Biochemist: The target is 4a-hydroxytetrahydrobiopterin dehydratase: MTISAIWRFTGSANTASHSQKVVMILNEQQRKQLLQPLINKGWKMVEGRDAIRKNLQFKNFSEAFGFMTQVAMCAEKMNHHPEWFNVYNKIEVTLSSHDVNGLSERDVELASYIEKLSN

The starting minibinder is: SEEERRRKLAELGEELEETGILTPEEKEAYEEAVEAVFESGLDDLGLSDEIIALLYGVKAQNRLVLEYGIPEETAEKVYNAIVEALLQ

Structure prediction before any mutation:
């Protein structure tokens, strides 16, 4: 029996909703199938964290801000938000899942949406 | 399309039970997990069919293990089956 198994069972049976997303750290197979393609598109592992990061550049601030607005709306719907930094037309986006202290499918989903919007 | 994906995953659930990969109780859990994934809105993001299939697989797998206590080995077979079914 692990401590993580104990934590999962104490609250879920009595919650008002099962709409909460259920996530785990990506395993080796999932990283190969889901994460490696993102790395091939320019996402990089962050040193010292189980996180991915990409630097994006747009034509101007308006396009960068519009991109961030679209990402923000998706992030809010997913209840999963990026760490990001913006100066003018440049954005540094970092994705990781605090609840599991690492990369989960939520990070892949949001990264994939970012790829759709920026390409 | 979401409608086509729903049909494919409903047919897959029947096949997984018929072949013995899922017990009847596990098939019920599969149906509930798949419905929750459809309700999550993944299909609204305009992602490619390949990414959608993979994410459906992961999301269903995680729910089967974490919400329904399905053995990890069985949930992994479901992951692979979902990805295969949706990419055909």
């Amino acid at each position: 029996m692990t401590i993580s198994a104990i934590w999962r069972f104490t609250g879920s049976a009595n919650t008002a909703s099962h709409s909460q997303k259920v996530v785990m750290i990506l395993n080796e197979q999932q990283r190969k199938q889901l994460l490696q393609p993102l790395i091939n598109k320019g996402w990089k592992m962050v040193e010292g964290r189980d996180a991915i990061r990409k630097n994006l550049q747009f034509k101007n601030f308006s396009e960068a801000f519009g991109f961030m607005t679209q990402v923000a709306m998706c992030a809010e719907k997913m209840n999963h938000h990026p760490e990001w930094f913006n100066v003018y037309n440049k954005i540094e986006v970092t994705l990781s899942s605090h609840d599991v202290n690492g990369l989960s499918e939520r990070d892949v989903e949001l990264a994939s949406y970012i790829e759709k919007l920026s390409n | 399309s979401e409608e086509e994906r729903r049909r494919k995953l409903a047919e897959l659930g029947e096949e997984l039970e018929e072949t013995g990969i899922l017990t009847p109780e596990e098939k019920e859990a599969y149906e509930e997990a798949v419905e929750a994934v459809f309700e999550s809105g993944l299909d609204d993001l305009g992602l490619s069919d390949e990414i959608i299939a993979l994410l459906y697989g992961v999301k269903a797998q995680n729910r089967l293990v974490l919400e329904y206590g399905i053995p990890e080995e069985t949930a992994e077979k479901v992951y692979n089956a979902i990805v295969e079914a949706l990419l055909q």

Structural biologist: All the structures and binding changes we discuss are computed predictions, not experimental observations.

Biochemist: Is a gain, a loss or no change predicted from Leu55→Arg in the binder?

Structural biologist: A large loss. Leu55, on helix 3, rests against the target's Val108 and Glu109, and with arginine the binder has no reliable placement. Despite the nearby glutamate, this spot probably needs a nonpolar side chain. Leucine stays.

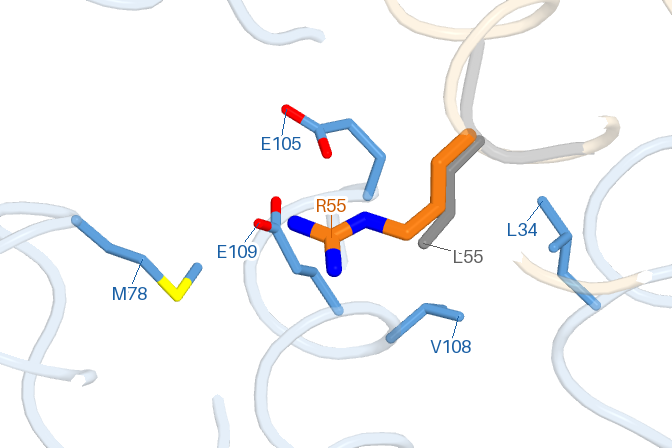
Leu55→Arg is overlaid on the parent's pose near target Val108 and Glu109, with the old side chain gray, the new one orange and target residues blue. The close-ups each come from a single predicted structure, whose polar contacts are dashed; some don't hold up in repeat predictions, and the text doesn't count them.

Biochemist: Is the Glu2→Arg + Leu54→Tyr candidate predicted to be the better binder?

Structural biologist: No, predicted worse, so neither edit is kept. Position 2, on helix 1, makes no lasting target contact either way. On helix 3, Tyr54 meets the target's Gln33 and Leu34 just as leucine does, while binder Leu55 and Asn62 gain contacts with target Glu105. These contacts don't explain the decline.

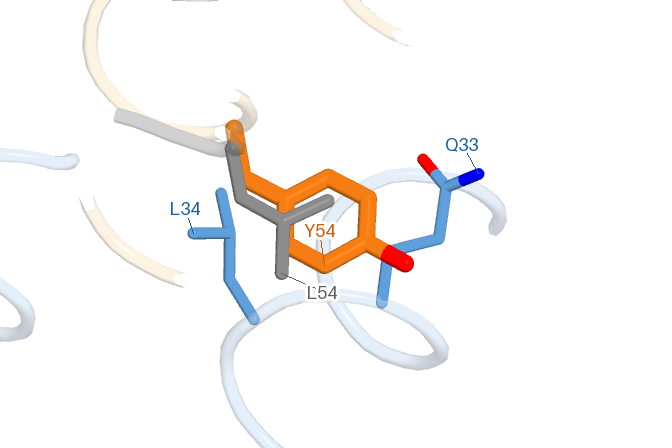
Leu54→Tyr is shown with target Gln33 and Leu34.

Biochemist: Does Leu66→Glu push the predicted affinity up or down?

Structural biologist: Far down. Leu66, on helix 3, covers Val22 and Met24 in a target loop, and the glutamate version cannot be placed with confidence. A carboxylate is presumably costly to pull out of water onto those greasy side chains. The parent stands.

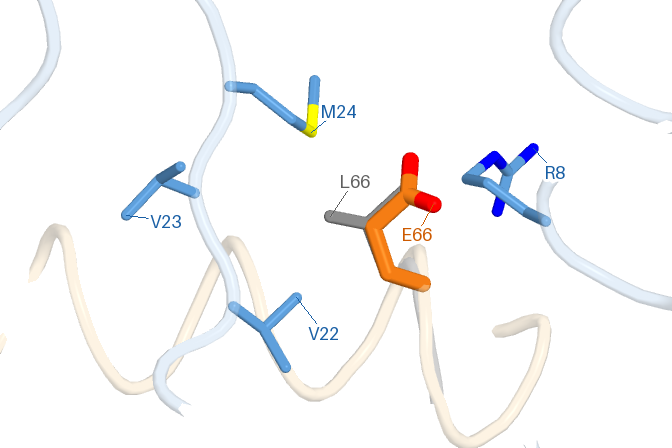
Leu66→Glu is overlaid on the parent's pose beside target Val22, Val23 and Met24.

Biochemist: Would you expect Ser40→Glu to bind more weakly than the parent, or more strongly?

Structural biologist: More strongly, by the prediction, and it becomes the parent. Ser40, on helix 2, has no stable target contact, whereas Glu40 lies near the target's Glu109, a pairing that should repel. Binder Leu55 gains packing and Asn62 a hydrogen bond with target Glu105, but both also appear in the poorer Tyr54 candidate, so the cause is unclear.

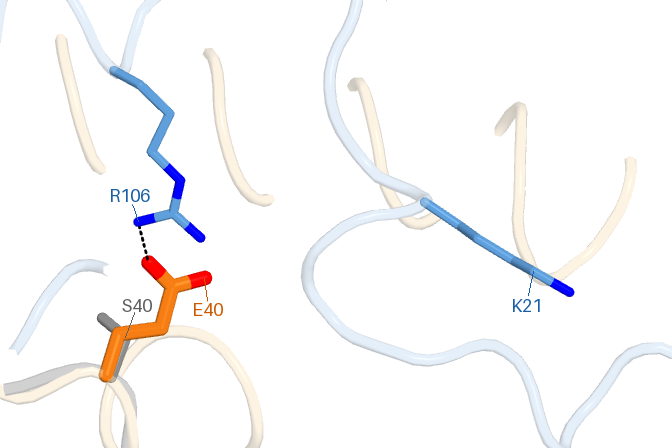
Ser40→Glu is shown with target Lys21 and Arg106.

Biochemist: Gain, loss or no change from Glu40→Asp + Val58→Leu?

Structural biologist: A large predicted loss, and both are dropped. Asp40 has no consistent target partner, while Leu58, on helix 3, keeps valine's contacts with target Gln30 and Glu105. Binder Leu66 picks up target Val23, but Leu55 loses Glu105. Shorter reach at 40 or extra bulk at 58 could be responsible.

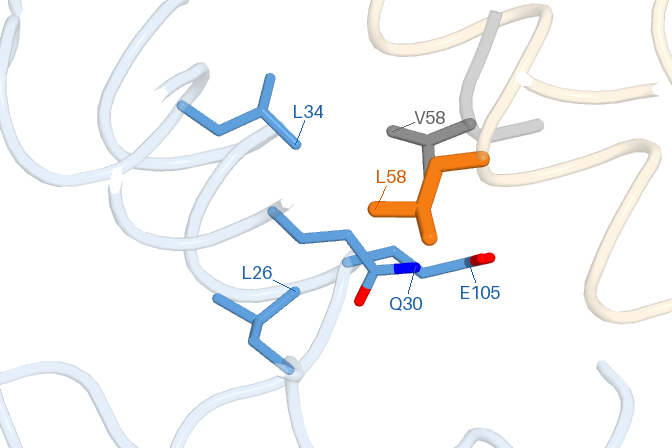
Val58→Leu is shown among target Leu26, Gln30, Leu34 and Glu105.

Biochemist: Is Leu47→Gln + Tyr79→Asp predicted to improve on the parent?

Structural biologist: No, predicted far worse, with no dependable bound arrangement. In the parent, which we keep, loop residue Leu47 leans on target Ser112, and Tyr79 on helix 4 lies against target Gln29 and Gln33, hydrogen bonding to the latter. Both edits remove nonpolar surface, so either might do the damage.

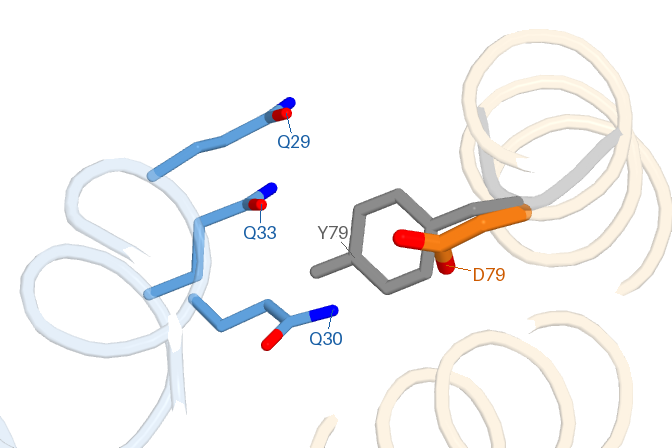
Tyr79→Asp is overlaid on the parent's pose near target Gln29, Gln30 and Gln33.

Biochemist: I'd welcome your opinion on whether Leu42→Ser + Leu66→Ser moves affinity up or down.

Structural biologist: Sharply down in the model, so the parent stays. In the binder's loop, Ser42 swaps leucine's packing on target Glu109 for a hydrogen bond, while Ser66 only grazes target Val22 and Met24. The binder shifts, losing Leu55's packing and Lys59's salt bridge with target Glu105. This fits a need for hydrophobic bulk at 66, though the pair doesn't isolate it.

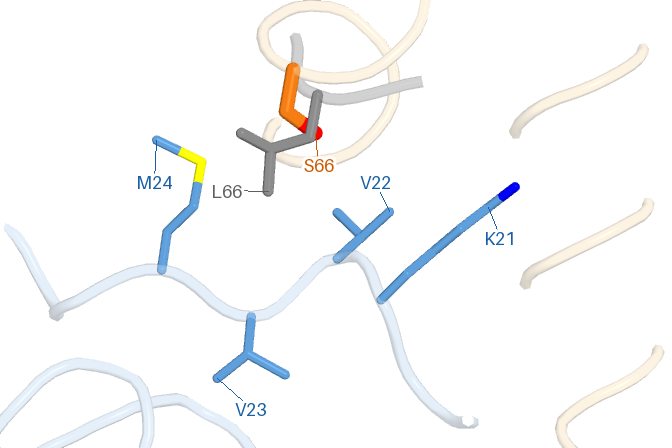
Leu66→Ser is shown with target Val22 and Met24.

Biochemist: Would Ile51→Ala + Val58→Phe make a weaker or a stronger binder?

Structural biologist: Much weaker, the model suggests, and it finds no convincing placement. Ile51, on helix 3, only brushes target Ser112, whereas Val58 sits against target Gln30 and Glu105. Both candidates that enlarge position 58 fare badly, which suggests limited room, but each carries another edit. Neither change is kept.

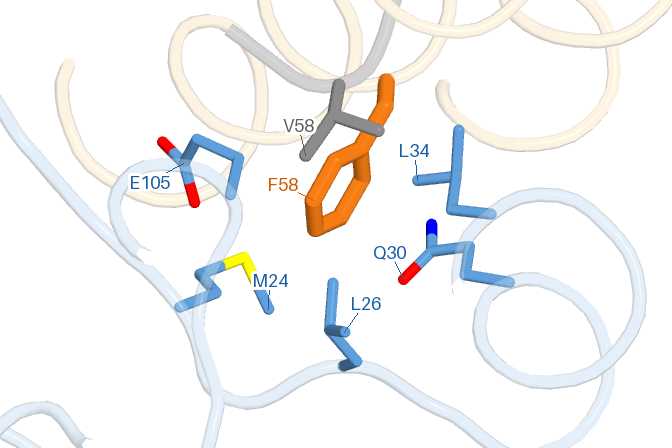
Val58→Phe is shown among target Met24, Gln30, Leu34 and Glu105.

Biochemist: Gain, loss or no change from Leu42→Gln?

Structural biologist: Essentially no predicted change. Gln42 gives up leucine's contact with target Glu109, and binder Leu45 loses its own contact there too. That packing therefore seems dispensable, but with nothing gained, the parent keeps leucine.

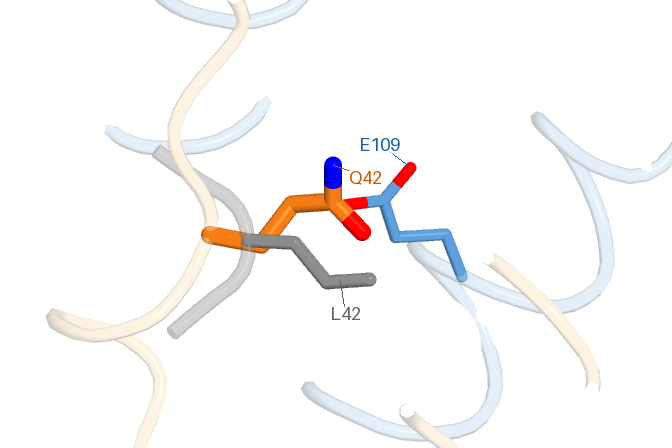
Leu42→Gln is shown with target Glu109.

Biochemist: Is the Leu55→Tyr candidate predicted to bind better?

Structural biologist: No, predicted far worse. The parent's Leu55 nestles among target Leu34, Glu105, Val108 and Glu109, and with tyrosine the binding mode becomes uncertain. Tyrosine and arginine are both larger and more polar than leucine, so I infer a snug site suited to an aliphatic side chain. Leucine remains.

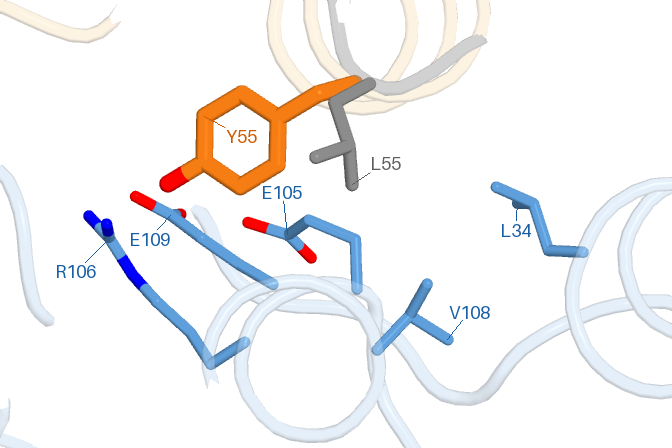
Leu55→Tyr is overlaid on the parent's pose among target Leu34, Glu105, Val108 and Glu109.

Biochemist: Which way does Lys59→Leu push the computed affinity?

Structural biologist: Steeply down. Lys59, on helix 3, lies along target Glu105 and forms salt bridges with it and Glu109. Leucine cannot pair with either acid, which plausibly explains why no trustworthy complex emerges. We keep lysine.

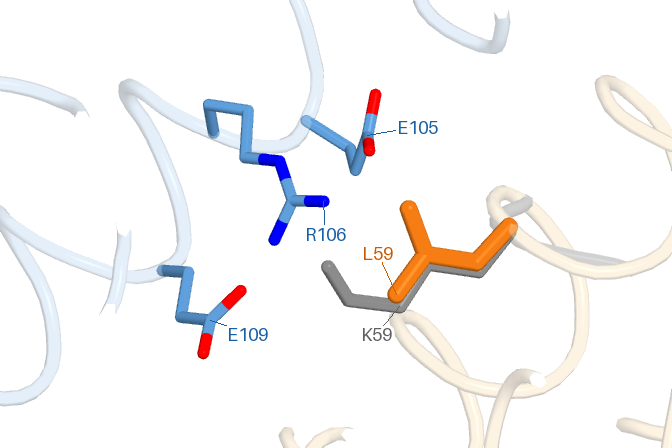
Lys59→Leu is overlaid on the parent's pose near target Glu105, Arg106 and Glu109.

Biochemist: Would Gly46→Asp bind more weakly or more strongly than the parent?

Structural biologist: More strongly, according to the model. Gly46, in the binder's loop, hardly reaches target Lys116, while aspartate settles against it. Placing a negative side chain beside that lysine probably helps. The new parent carries Glu40 and Asp46.

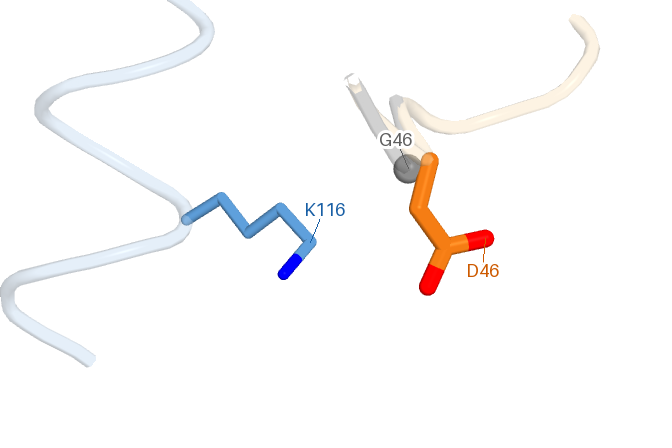
Gly46→Asp is shown with target Lys116.

Biochemist: Gain, loss or no change from Leu47→Ser + Arg63→Gln?

Structural biologist: A large computed loss, so both are discarded. Leu47 contacts target Ser112 and Lys116, but serine merely skims Ser112. Nearby, binder Leu45 trades target Cys74 and Glu109 for Ser112, Asp44 gains a backbone hydrogen bond to target Lys116, and Ile51 reaches target Pro37. On helix 3, Gln63 retains arginine's contact with target Val22. I suspect the loop change, but cannot separate the edits.

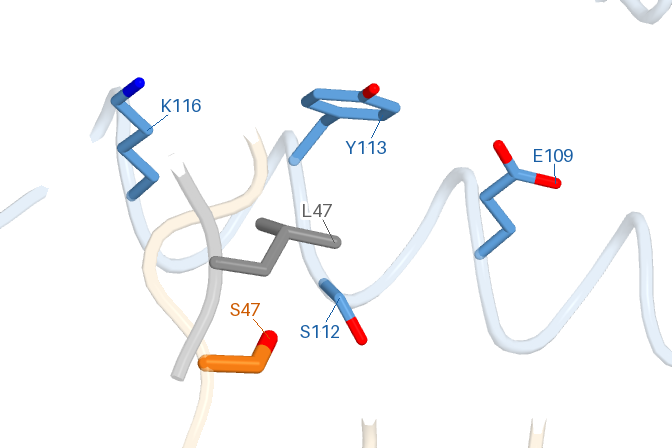
Leu47→Ser is shown with target Ser112, Tyr113 and Lys116.

Biochemist: Is Ser48→Asp + Arg63→His predicted to be the better binder?

Structural biologist: Yes, predicted better, and both edits join the parent. Loop position 48 has no persistent target contact before or after, and His63 rests on target Val22 as arginine does. The pair makes the binder more negative, but the contacts reveal neither why it improves nor which edit matters.

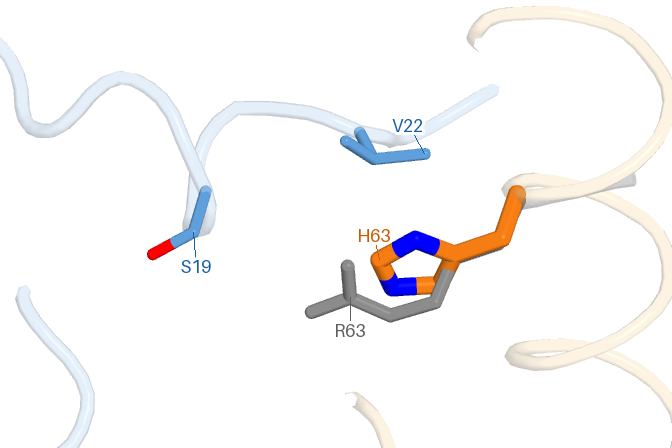
Arg63→His is shown with target Ser19 and Val22.

Biochemist: In your view, does His63→Asn send affinity up or down?

Structural biologist: Down, in the prediction. Asparagine loses histidine's contact with target Val22 and only just reaches target Lys21. Arginine, glutamine and histidine all meet that valine, so asparagine may simply be too small. Histidine stays.

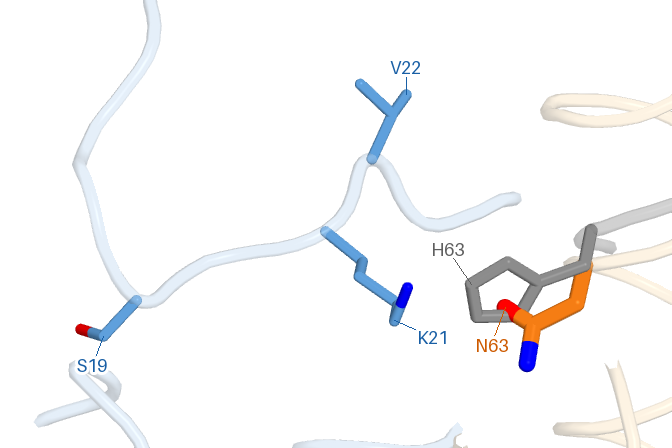
His63→Asn is shown with target Ser19, Lys21 and Val22.

Biochemist: Would the Ile51→Tyr candidate be weaker or stronger than the parent?

Structural biologist: It is expected to be weaker, and is not kept. Isoleucine scarcely meets target Ser112, while tyrosine presses against target Pro37, Leu38 and Ser112. However, binder Leu55 loses target Leu34. The ring may win its new contacts at the expense of a better fit at the center.

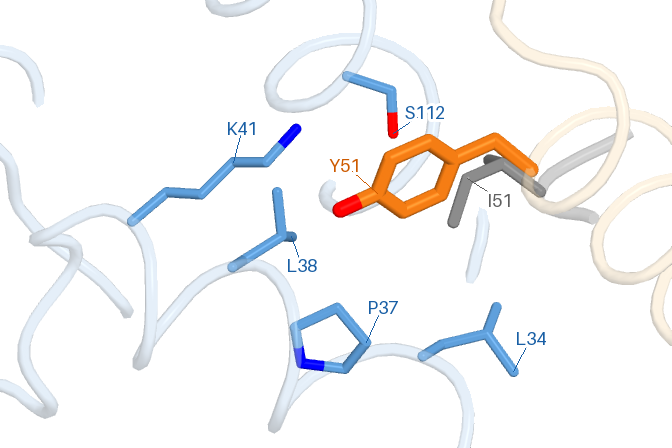
Ile51→Tyr is shown among target Leu34, Pro37, Leu38 and Ser112.

Biochemist: Gain, loss or no change from Asp46→Met + Leu47→Glu?

Structural biologist: A large predicted loss, leaving the parent in place. There, Asp46 forms a salt bridge with target Lys116, and Leu47 lies against target Ser112 and Tyr113. Met46 instead contacts target Glu109 and Ser112, while Glu47 makes only glancing contact with Lys116. Moving the acid one position along apparently replaces neither the charge pair nor leucine's packing.

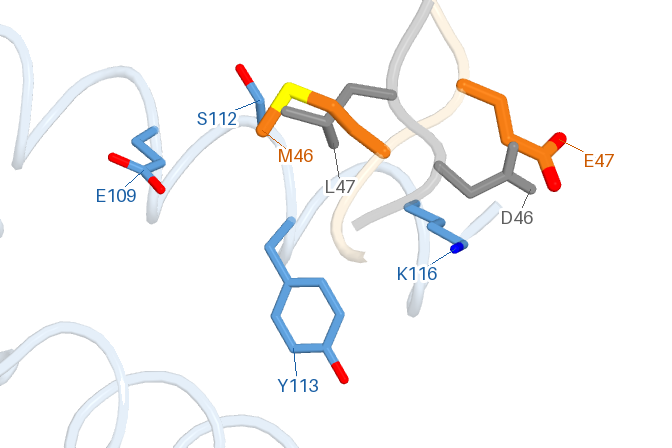
Asp46→Met + Leu47→Glu is shown with target Glu109, Ser112, Tyr113 and Lys116.

Biochemist: Which design comes out best overall?

Structural biologist: The one with Ser40→Glu + Gly46→Asp + Ser48→Asp + Arg63→His. It is predicted to be far better than the start, with a confidently modelled interface. Its Glu40 forms a salt bridge with target Arg106, which may explain why that edit helps despite the nearby Glu109.

Its sequence is: SEEERRRKLAELGEELEETGILTPEEKEAYEEAVEAVFEEGLDDLDLDDEIIALLYGVKAQNHLVLEYGIPEETAEKVYNAIVEALLQ

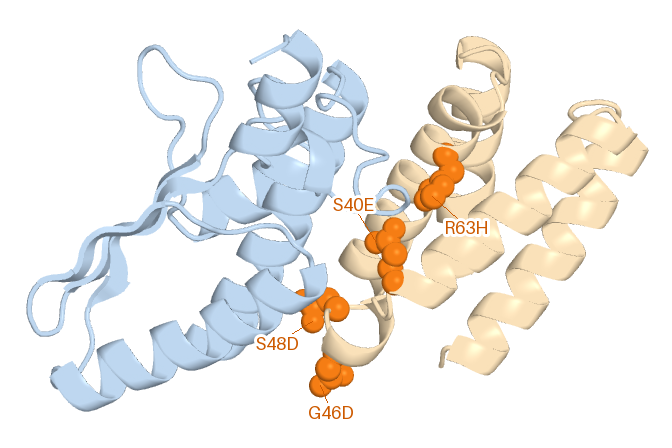
The final complex is shown with the target pale blue, the binder pale orange and the side chains that differ from the start as orange spheres.

Biochemist: So what does this target want from a binder?

Structural biologist: The predictions favor a helix 3 that combines close nonpolar packing with a well-placed positive charge. That means Leu55 against target Leu34 and Val108, Leu66 over target Val22 and Met24, and Lys59 bridging target Glu105 and Glu109. Binder position 63 does better with histidine, which reaches Val22, than with asparagine.

Around that core, they favor acids at binder positions 40 and 46, facing target Arg106 and Lys116. Paired edits also suggest keeping a compact Val58, a nonpolar Leu47 against target Ser112 and Tyr113, and Tyr79 hydrogen bonded to target Gln33. Binder position 42 is more forgiving, accepting glutamine.

They disfavor large polar side chains at binder position 55, an acid at 66, losing the charge at 59, and tyrosine at 51 or possibly 54. Extra contacts alone do not ensure better predicted binding.